Designing a minibinder against a Streptomyces DNA topoisomerase

The target is an ATP-hydrolyzing DNA topoisomerase from Streptomyces, possibly just one domain of it.

Target sequence: MRVRVWTATRSSRSVVAFLDEHEGALVHPDVVGFERKEPRMAGTVEVALRWRHSREQRVRSFANCRPTLGGGTHEMGFRDGVTAAVNAYARERRLLAAADPDLSTDRICDGLTAVVSVRLDHPEFEGAIRDRLGNVAVRACVGQAVREHLGRSPFQGSAEDCSPSRCASLIRS

Starting binder, a 73-residue helical minibinder: MDMFELLRELFKEFKEEVEKVSDEELEEVFEEYFEKVYDVVMNNTDDPADFLLVLIVVWTKSGRVLEKAKERN

Co-folded model of the target and the binder:
């Protein structure tokens, strides 16, 4: 059975491709991701990601289609979930020796290009310029969603209108 | 020998080769190693989690090995 490539919404995949310009060789061939309604945070999470042979990390986060330049609980949850999934897989398959330490989040995120987007009924922003998401429940919810879906489910398509042109205009560096 | 035993042997061989070469040669050693890993995965599983996650684990682990080798030199 051929490995099925699952991709995020068109807008998120387009953002990953844009951010990933002029990077090193791919670790794996395609942008992968998922979109999931998550009642426990009263919202929806969408993730798209790809790794390259690079030391750069390009994680961009959004809440209700607005860039969160200060990050926040959704970005934290994403990093937690990726770290947990990679280490759990490595330990289960004995790809890490029992005496070796866990792979660090920083090492796992080397070469990662990712978009983490949440749509929330009641977003809570922090910081002087309100550029960081503070919703407490979001961290655990996004982390669990990433852990459950990394390398798995096919993308179902976005139910919300977050067009590529709108998201691109919000991702100014 | 199952896929994960093959992958563990390849990593052991990679670590040994890294200790024998100069910093200039590390990229070639890694490229040969990663190509073998890719072949093993492609030939031994149809599970999408294996295809993605093995490559990420190998990428992450090898990065630490390569950094340590550069620090010794």
């Amino acid at each position: 059975m051929r490995v099925r490539v699952w991709t995020a919404t068109r807008s998120s995949r387009s953002v990953v491709a844009f951010l990933d310009e002029h990077e090193g060789a791919l670790v794996h061939p395609d942008v992968v991701g998922f979109e999931r309604k998550e009642p426990r945070m009263a919202g929806t999470v969408e993730v798209a990601l790809r790794w390259r042979h690079s030391r750069e990390q390009r994680v961009r986060s959004f809440a209700n289609c607005r860039p969160t330049l200060g990050g926040g609980t959704h970005e934290m949850g994403f990093r937690d979930g990726v770290t947990a999934a990679v280490n759990a897989y490595a330990r289960e398959r004995r790809l890490l020796a029992a005496a070796d330490p866990d792979l660090s989040t920083d090492r796992i995120c080397d070469g990662l290009t990712a978009v983490v987007s949440v749509r929330l009924d009641h977003p809570e922003f922090e910081g002087a310029i309100r550029d960081r998401l503070g919703n407490v429940a979001v961290r655990a919810c996004v982390g669990q969603a990433v852990r459950e879906h990394l390398g798995r489910s096919p993308f179902q398509g976005s139910a919300e209108d977050c067009s590529p042109s709108r998201c691109a205009s919000l991702i100014r560096s | 020998m199952d896929m994960f035993e093959l992958l563990r042997e390849l990593f052991k061989e990679f670590k040994e080769e890294v200790e024998k070469v100069s910093d200039e040669e590390l990229e070639e050693v890694f490229e040969e190693y990663f190509e073998k890993v890719y072949d093993v995965v492609m030939n031994n599983t149809d599970d999408p989690a294996d295809f993605l996650l093995v490559l990420i684990v190998v990428w992450t682990k090898s990065g630490r090995v390569l950094e340590k080798a550069k620090e010794r030199n």

The target's site combines a largely nonpolar surface (Trp51, Val86, Tyr89, Leu95, Leu103) with polar residues such as His53, Arg93 and Arg107. The binder meets it mainly through helix 3. All structures and binding outcomes here come from computation, not laboratory measurement. Substitutions are always in the binder, and each variant is compared with the best design so far, called the reference.

1. Problem: Do methionine in place of Ile56 and serine in place of Trp59 weaken the interaction? Solution: Yes, the predicted interaction is much weaker. On helix 3, position 56 keeps target Trp51 but loses Val86. Serine only grazes target His53, where tryptophan lay against both His53 and Trp51, and the binder shifts. Lost packing is the likely cost.

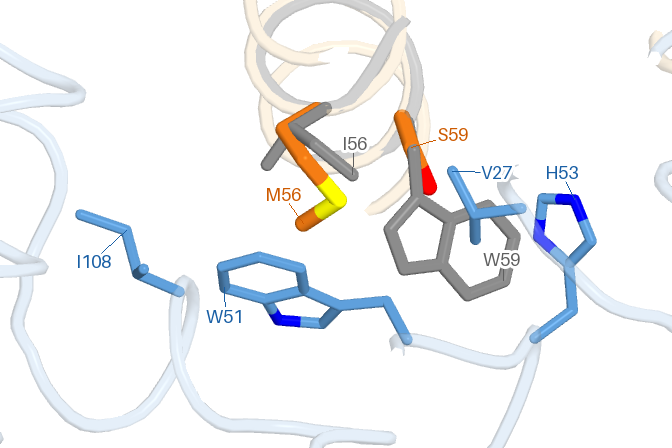
Methionine and serine in place of Ile56 and Trp59 near target Trp51 and His53, with the old binder overlaid on the new pose (old side chains gray, new orange, target blue). Throughout, dashed lines are the polar contacts of just the one model drawn; only those that persist from model to model count as bonds in the text.

2. Problem: With valine in place of Phe34 and methionine in place of Val57, is the binder stronger or weaker? Solution: Weaker, by prediction. Position 34, on helix 2, has no steady contact either way. Val57 sat against target Ala90, Leu95 and Leu103, whereas methionine meets Leu170 in a shifted pose. The longer side chain may not fit the original hollow.

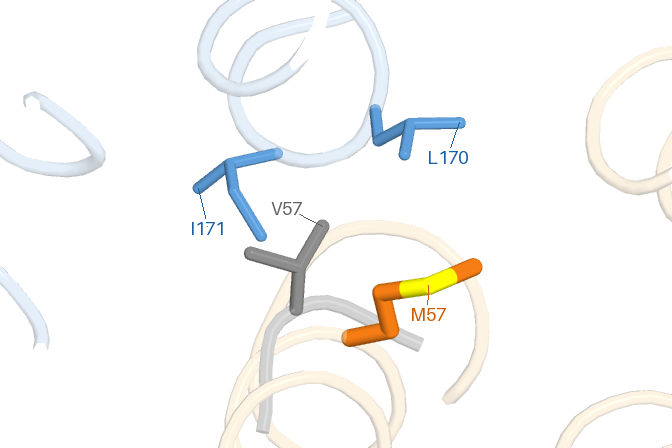
Methionine in place of Val57 near target Leu170 and Ile171, with the old binder overlaid on the new pose.

3. Problem: Does the variant with alanine in place of Val54 hold the target more tightly? Solution: Seemingly yes, as modelled. This helix 3 position still touches target Tyr89, but the binder resettles: its Asp47 forms a salt bridge with target Arg93, and its Met42 reaches target Pro29. A smaller side chain probably lets the helix sit more snugly. This becomes the reference.

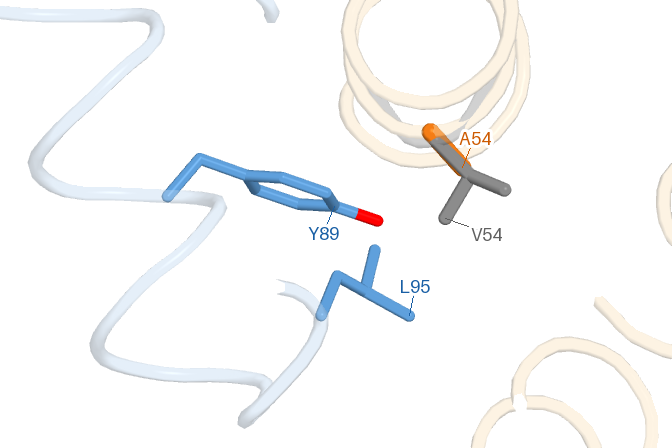
Alanine in place of Val54, with target Tyr89 and Leu95.

4. Problem: What is the expected effect of valine in place of Leu52 and leucine in place of Ala54? Solution: They are expected to diminish binding sharply. Leu52, on helix 3, touched target His28, Val32, Trp51 and Leu150, and valine retains only Val32. Leu54 adds target Leu95, but binder Leu7 loses it. Lost packing, crowding or both could be responsible.

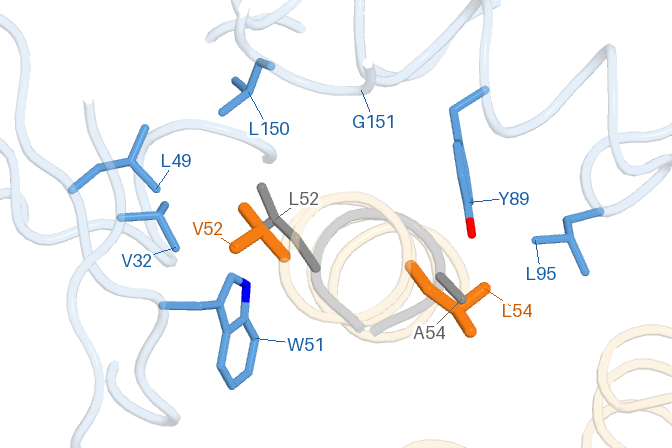
Valine and leucine in place of Leu52 and Ala54, with target Val32, Trp51, Tyr89 and Leu95.

5. Problem: Is a variant with leucine in place of Phe4 and methionine in place of Asp50 worth making for tighter binding? Solution: No, it is predicted to bind far worse. Phe4, on helix 1, rested against target Tyr89, Arg93 and Leu95, while Asp50, on helix 3, hydrogen-bonded to Tyr89. Methionine is poorly suited to that bond, but no reliable pose emerges to show what changes.

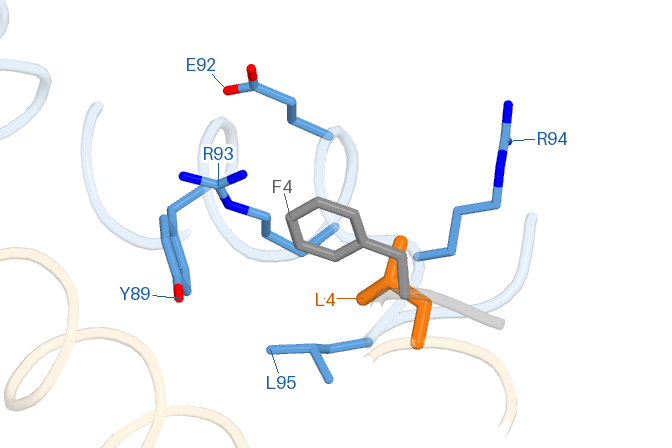
Leucine in place of Phe4, with target Tyr89, Arg93 and Leu95.

6. Problem: Does phenylalanine in place of Lys61 weaken the interaction? Solution: Yes, greatly, according to the prediction. From helix 3, lysine lay along target Leu95 and Leu96 and hydrogen-bonded to the Leu95 backbone. The ring touches target Leu96, Asp100 and Leu103 but cannot donate that bond, and the binder moves. The new packing apparently fails to replace a polar anchor.

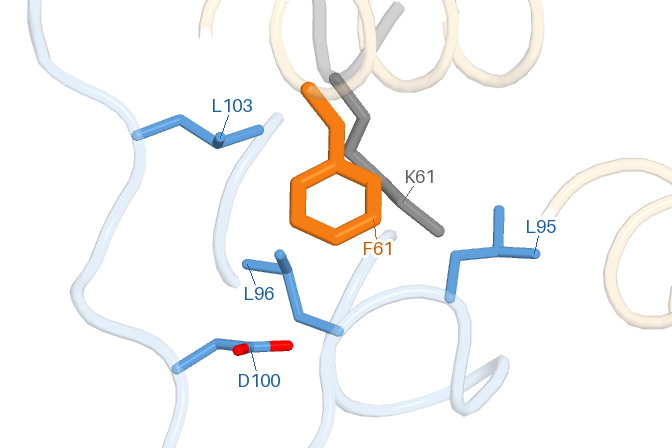
Phenylalanine in place of Lys61, with target Leu95, Leu96, Asp100 and Leu103.

7. Problem: Would glycine in place of Phe4 and alanine in place of Phe34 give a stronger or weaker binder? Solution: A weaker one, as computed. Glycine hardly reaches target Arg93 and Leu95. Phe34 covers target Val27 and His53 in the reference, but alanine meets Val15 as the binder shifts. The rings may help hold helices 1 and 2 in position.

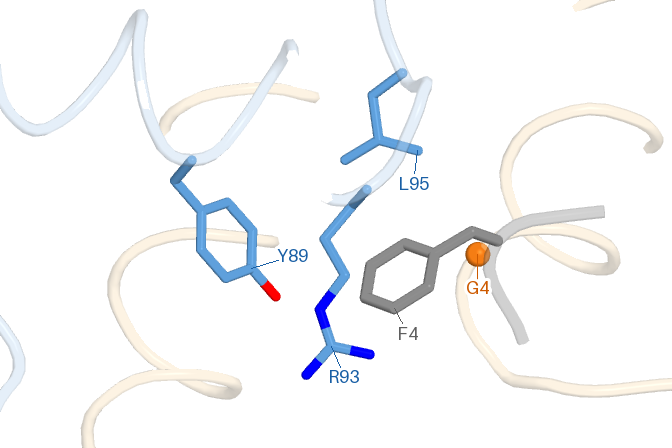
Glycine in place of Phe4, with target Tyr89, Arg93 and Leu95.

8. Problem: Does the binder hold on more tightly with tyrosine in place of Asp47 and aspartate in place of Thr60? Solution: Seemingly not; its predicted grip loosens drastically, and the pose is uncertain. Tyrosine removes the loop charge that paired with target Arg93. Thr60, on helix 3, nestled among target Leu103, Arg107 and Ile108, where a carboxylate may be costly to bury despite the arginine.

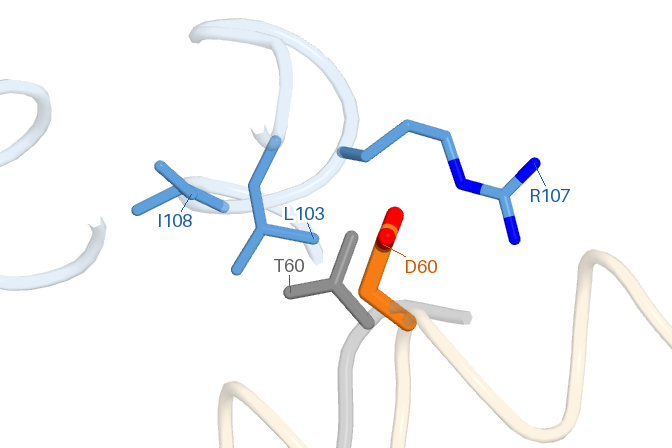
Aspartate in place of Thr60, with target Leu103, Arg107 and Ile108.

9. Problem: What is the expected effect of isoleucine in place of Thr60? Solution: Essentially none is expected. Isoleucine touches the same target residues, Leu103, Arg107 and Ile108, while contacts elsewhere lapse, including binder Ile56 with target Val86. Threonine's hydroxyl seems dispensable, but extra nonpolar bulk brings no net gain. The reference stands.

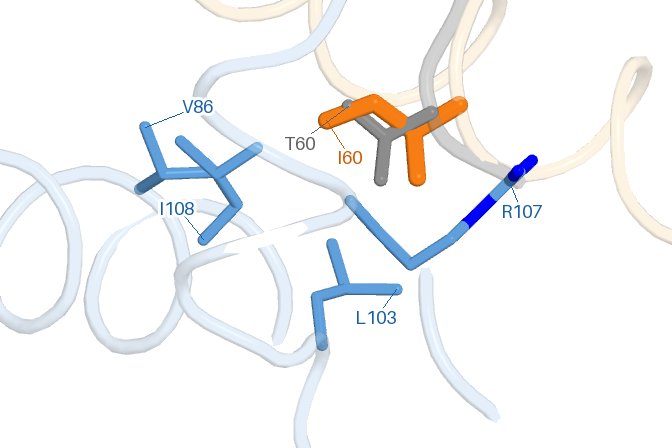
Isoleucine in place of Thr60, with target Val86, Leu103, Arg107 and Ile108.

10. Problem: Is a variant with valine in place of Thr60 and aspartate in place of Glu67 worth synthesizing? Solution: Likely yes, since predicted binding improves. Valine keeps threonine's shape and contacts without its hydroxyl. Farther along helix 3, Asp67 preserves the salt bridge to target Arg107 and adds one to Arg55. Either substitution could supply the gain, and both enter the reference.

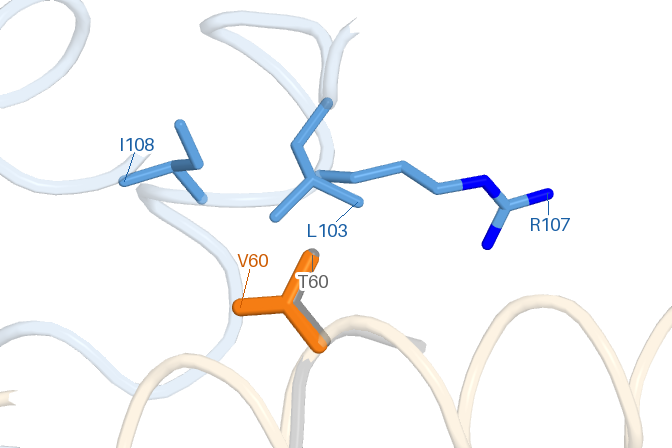
Valine in place of Thr60, with target Leu103, Arg107 and Ile108.

11. Problem: Does glutamate in place of Asp50 weaken the interaction? Solution: Yes, the modelled interaction weakens severely. Glutamate keeps the hydrogen bond to target Tyr89, lies against its ring and pairs with target Arg93, while binder Asp47 loses its bridge to that arginine. The longer acid may compete with Asp47, but the contacts do not explain so large a drop.

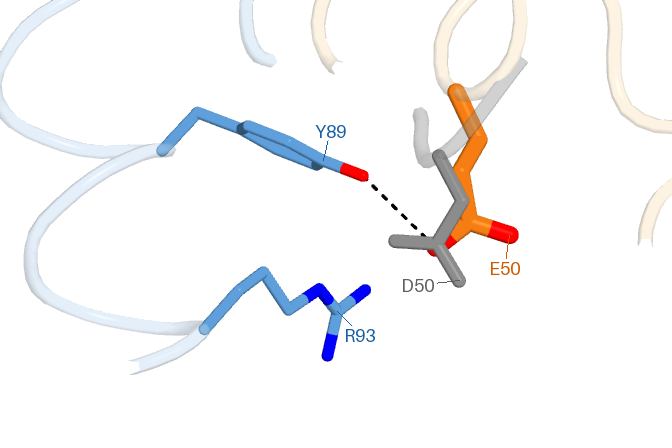
Glutamate in place of Asp50, with target Tyr89 and Arg93.

12. Problem: With arginine in place of Trp59 and isoleucine in place of Arg64, is the binder stronger or weaker? Solution: Stronger, by prediction. Arg59 retains tryptophan's contact with target Val27 and His53 and its hydrogen bond to the Asp110 backbone, adding bonds to the Arg52 and Ser54 backbones. On the same helix, Ile64 gives up target Leu103 and a backbone bond to Pro101, but touches Arg107 without bringing a like charge. Both effects plausibly help, and the pair joins the reference.

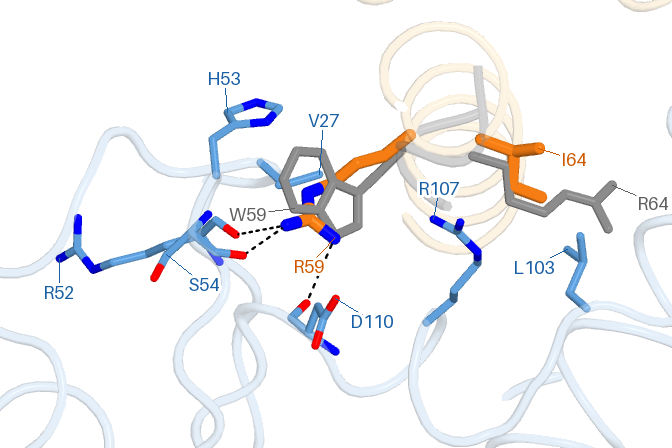
Arginine and isoleucine in place of Trp59 and Arg64, with target Arg52, His53, Ser54, Arg107 and Asp110.

13. Problem: Does the variant with tryptophan in place of Met42 and valine in place of Leu53 hold on more tightly? Solution: Seemingly not; its computed grip loosens. Neither residue at 42, on helix 2, steadily touches the target. On helix 3, Val53 keeps target Tyr89 but trades Leu150 for Val86. Binder Asp47 and Asp50 also lose their bridges to target Arg93, possibly the greater cost.

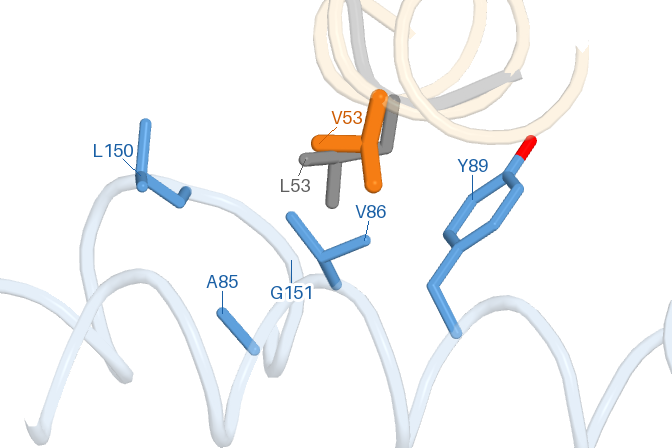
Valine in place of Leu53, with target Val86, Tyr89 and Leu150.

14. Problem: What is the expected effect of glycine in place of Leu53 and threonine in place of Val60? Solution: They are expected to diminish binding. Glycine loses target Leu150 and only brushes Tyr89, while threonine keeps valine's contacts. The vacated space and glycine's tendency to loosen helices are plausible causes, though the substitutions are not separated.

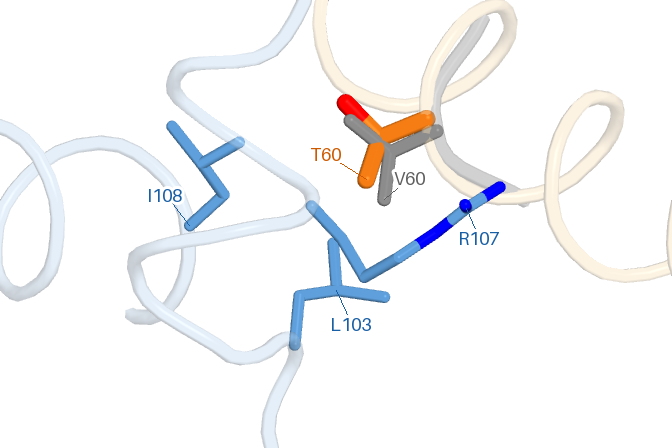
Threonine in place of Val60, with target Leu103, Arg107 and Ile108.

15. Problem: Is glycine in place of Ile56 worth making for tighter binding? Solution: No, predicted binding is worse. Isoleucine filled the space among target Val27, Trp51 and Val86, whereas glycine scarcely meets Trp51. Binder Asp47 also loses its bridge to target Arg93. Removing this nonpolar side chain probably leaves a gap in the interface.

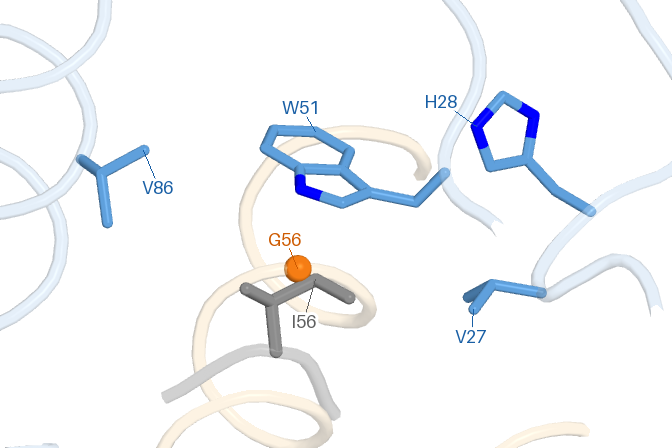
Glycine in place of Ile56, with target Val27, His28, Trp51 and Val86.

The best design is variant 12, which carries Ala54, Arg59, Val60, Ile64 and Asp67. It is predicted to bind far better than the start, with a confidently modelled interface.

Final sequence: MDMFELLRELFKEFKEEVEKVSDEELEEVFEEYFEKVYDVVMNNTDDPADFLLALIVVRVKSGIVLDKAKERN

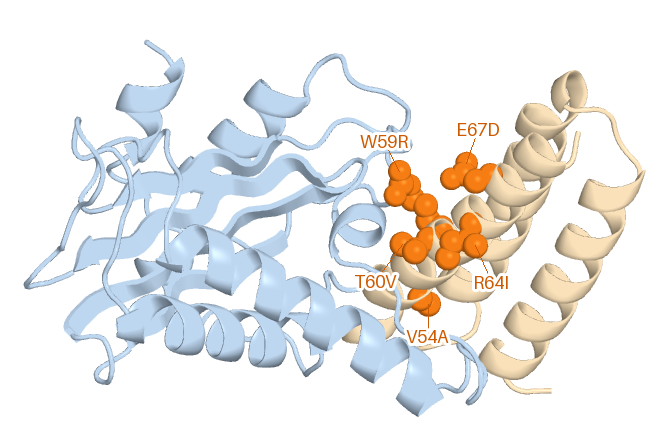
The final complex, with the target pale blue, the binder pale orange and side chains that differ from the start as orange spheres.

For this target, the predictions favor a closely fitted nonpolar face on helix 3: Leu52 and Ile56 against target Trp51, Leu53 and a small Ala54 against target Tyr89, Val57 by target Ala90 and Leu95, and an uncharged, branched residue at 60. Binder Phe4 and Phe34 add flanking rings.

Around that face, they favor short acids at 47 and 50 for target Arg93 and Tyr89, and at 67 for target Arg55 and Arg107. Binder Arg59 and Lys61 supply hydrogen bonds to the target's backbone, and a neutral residue at 64 sits beside target Arg107.

The clearest changes to avoid, as modelled, are glutamate at 50, phenylalanine at 61 and glycine at 56. Paired substitutions also caution against enlarging 54 or 57, shrinking 4, 52, 53 or 59, and placing a charge at 60.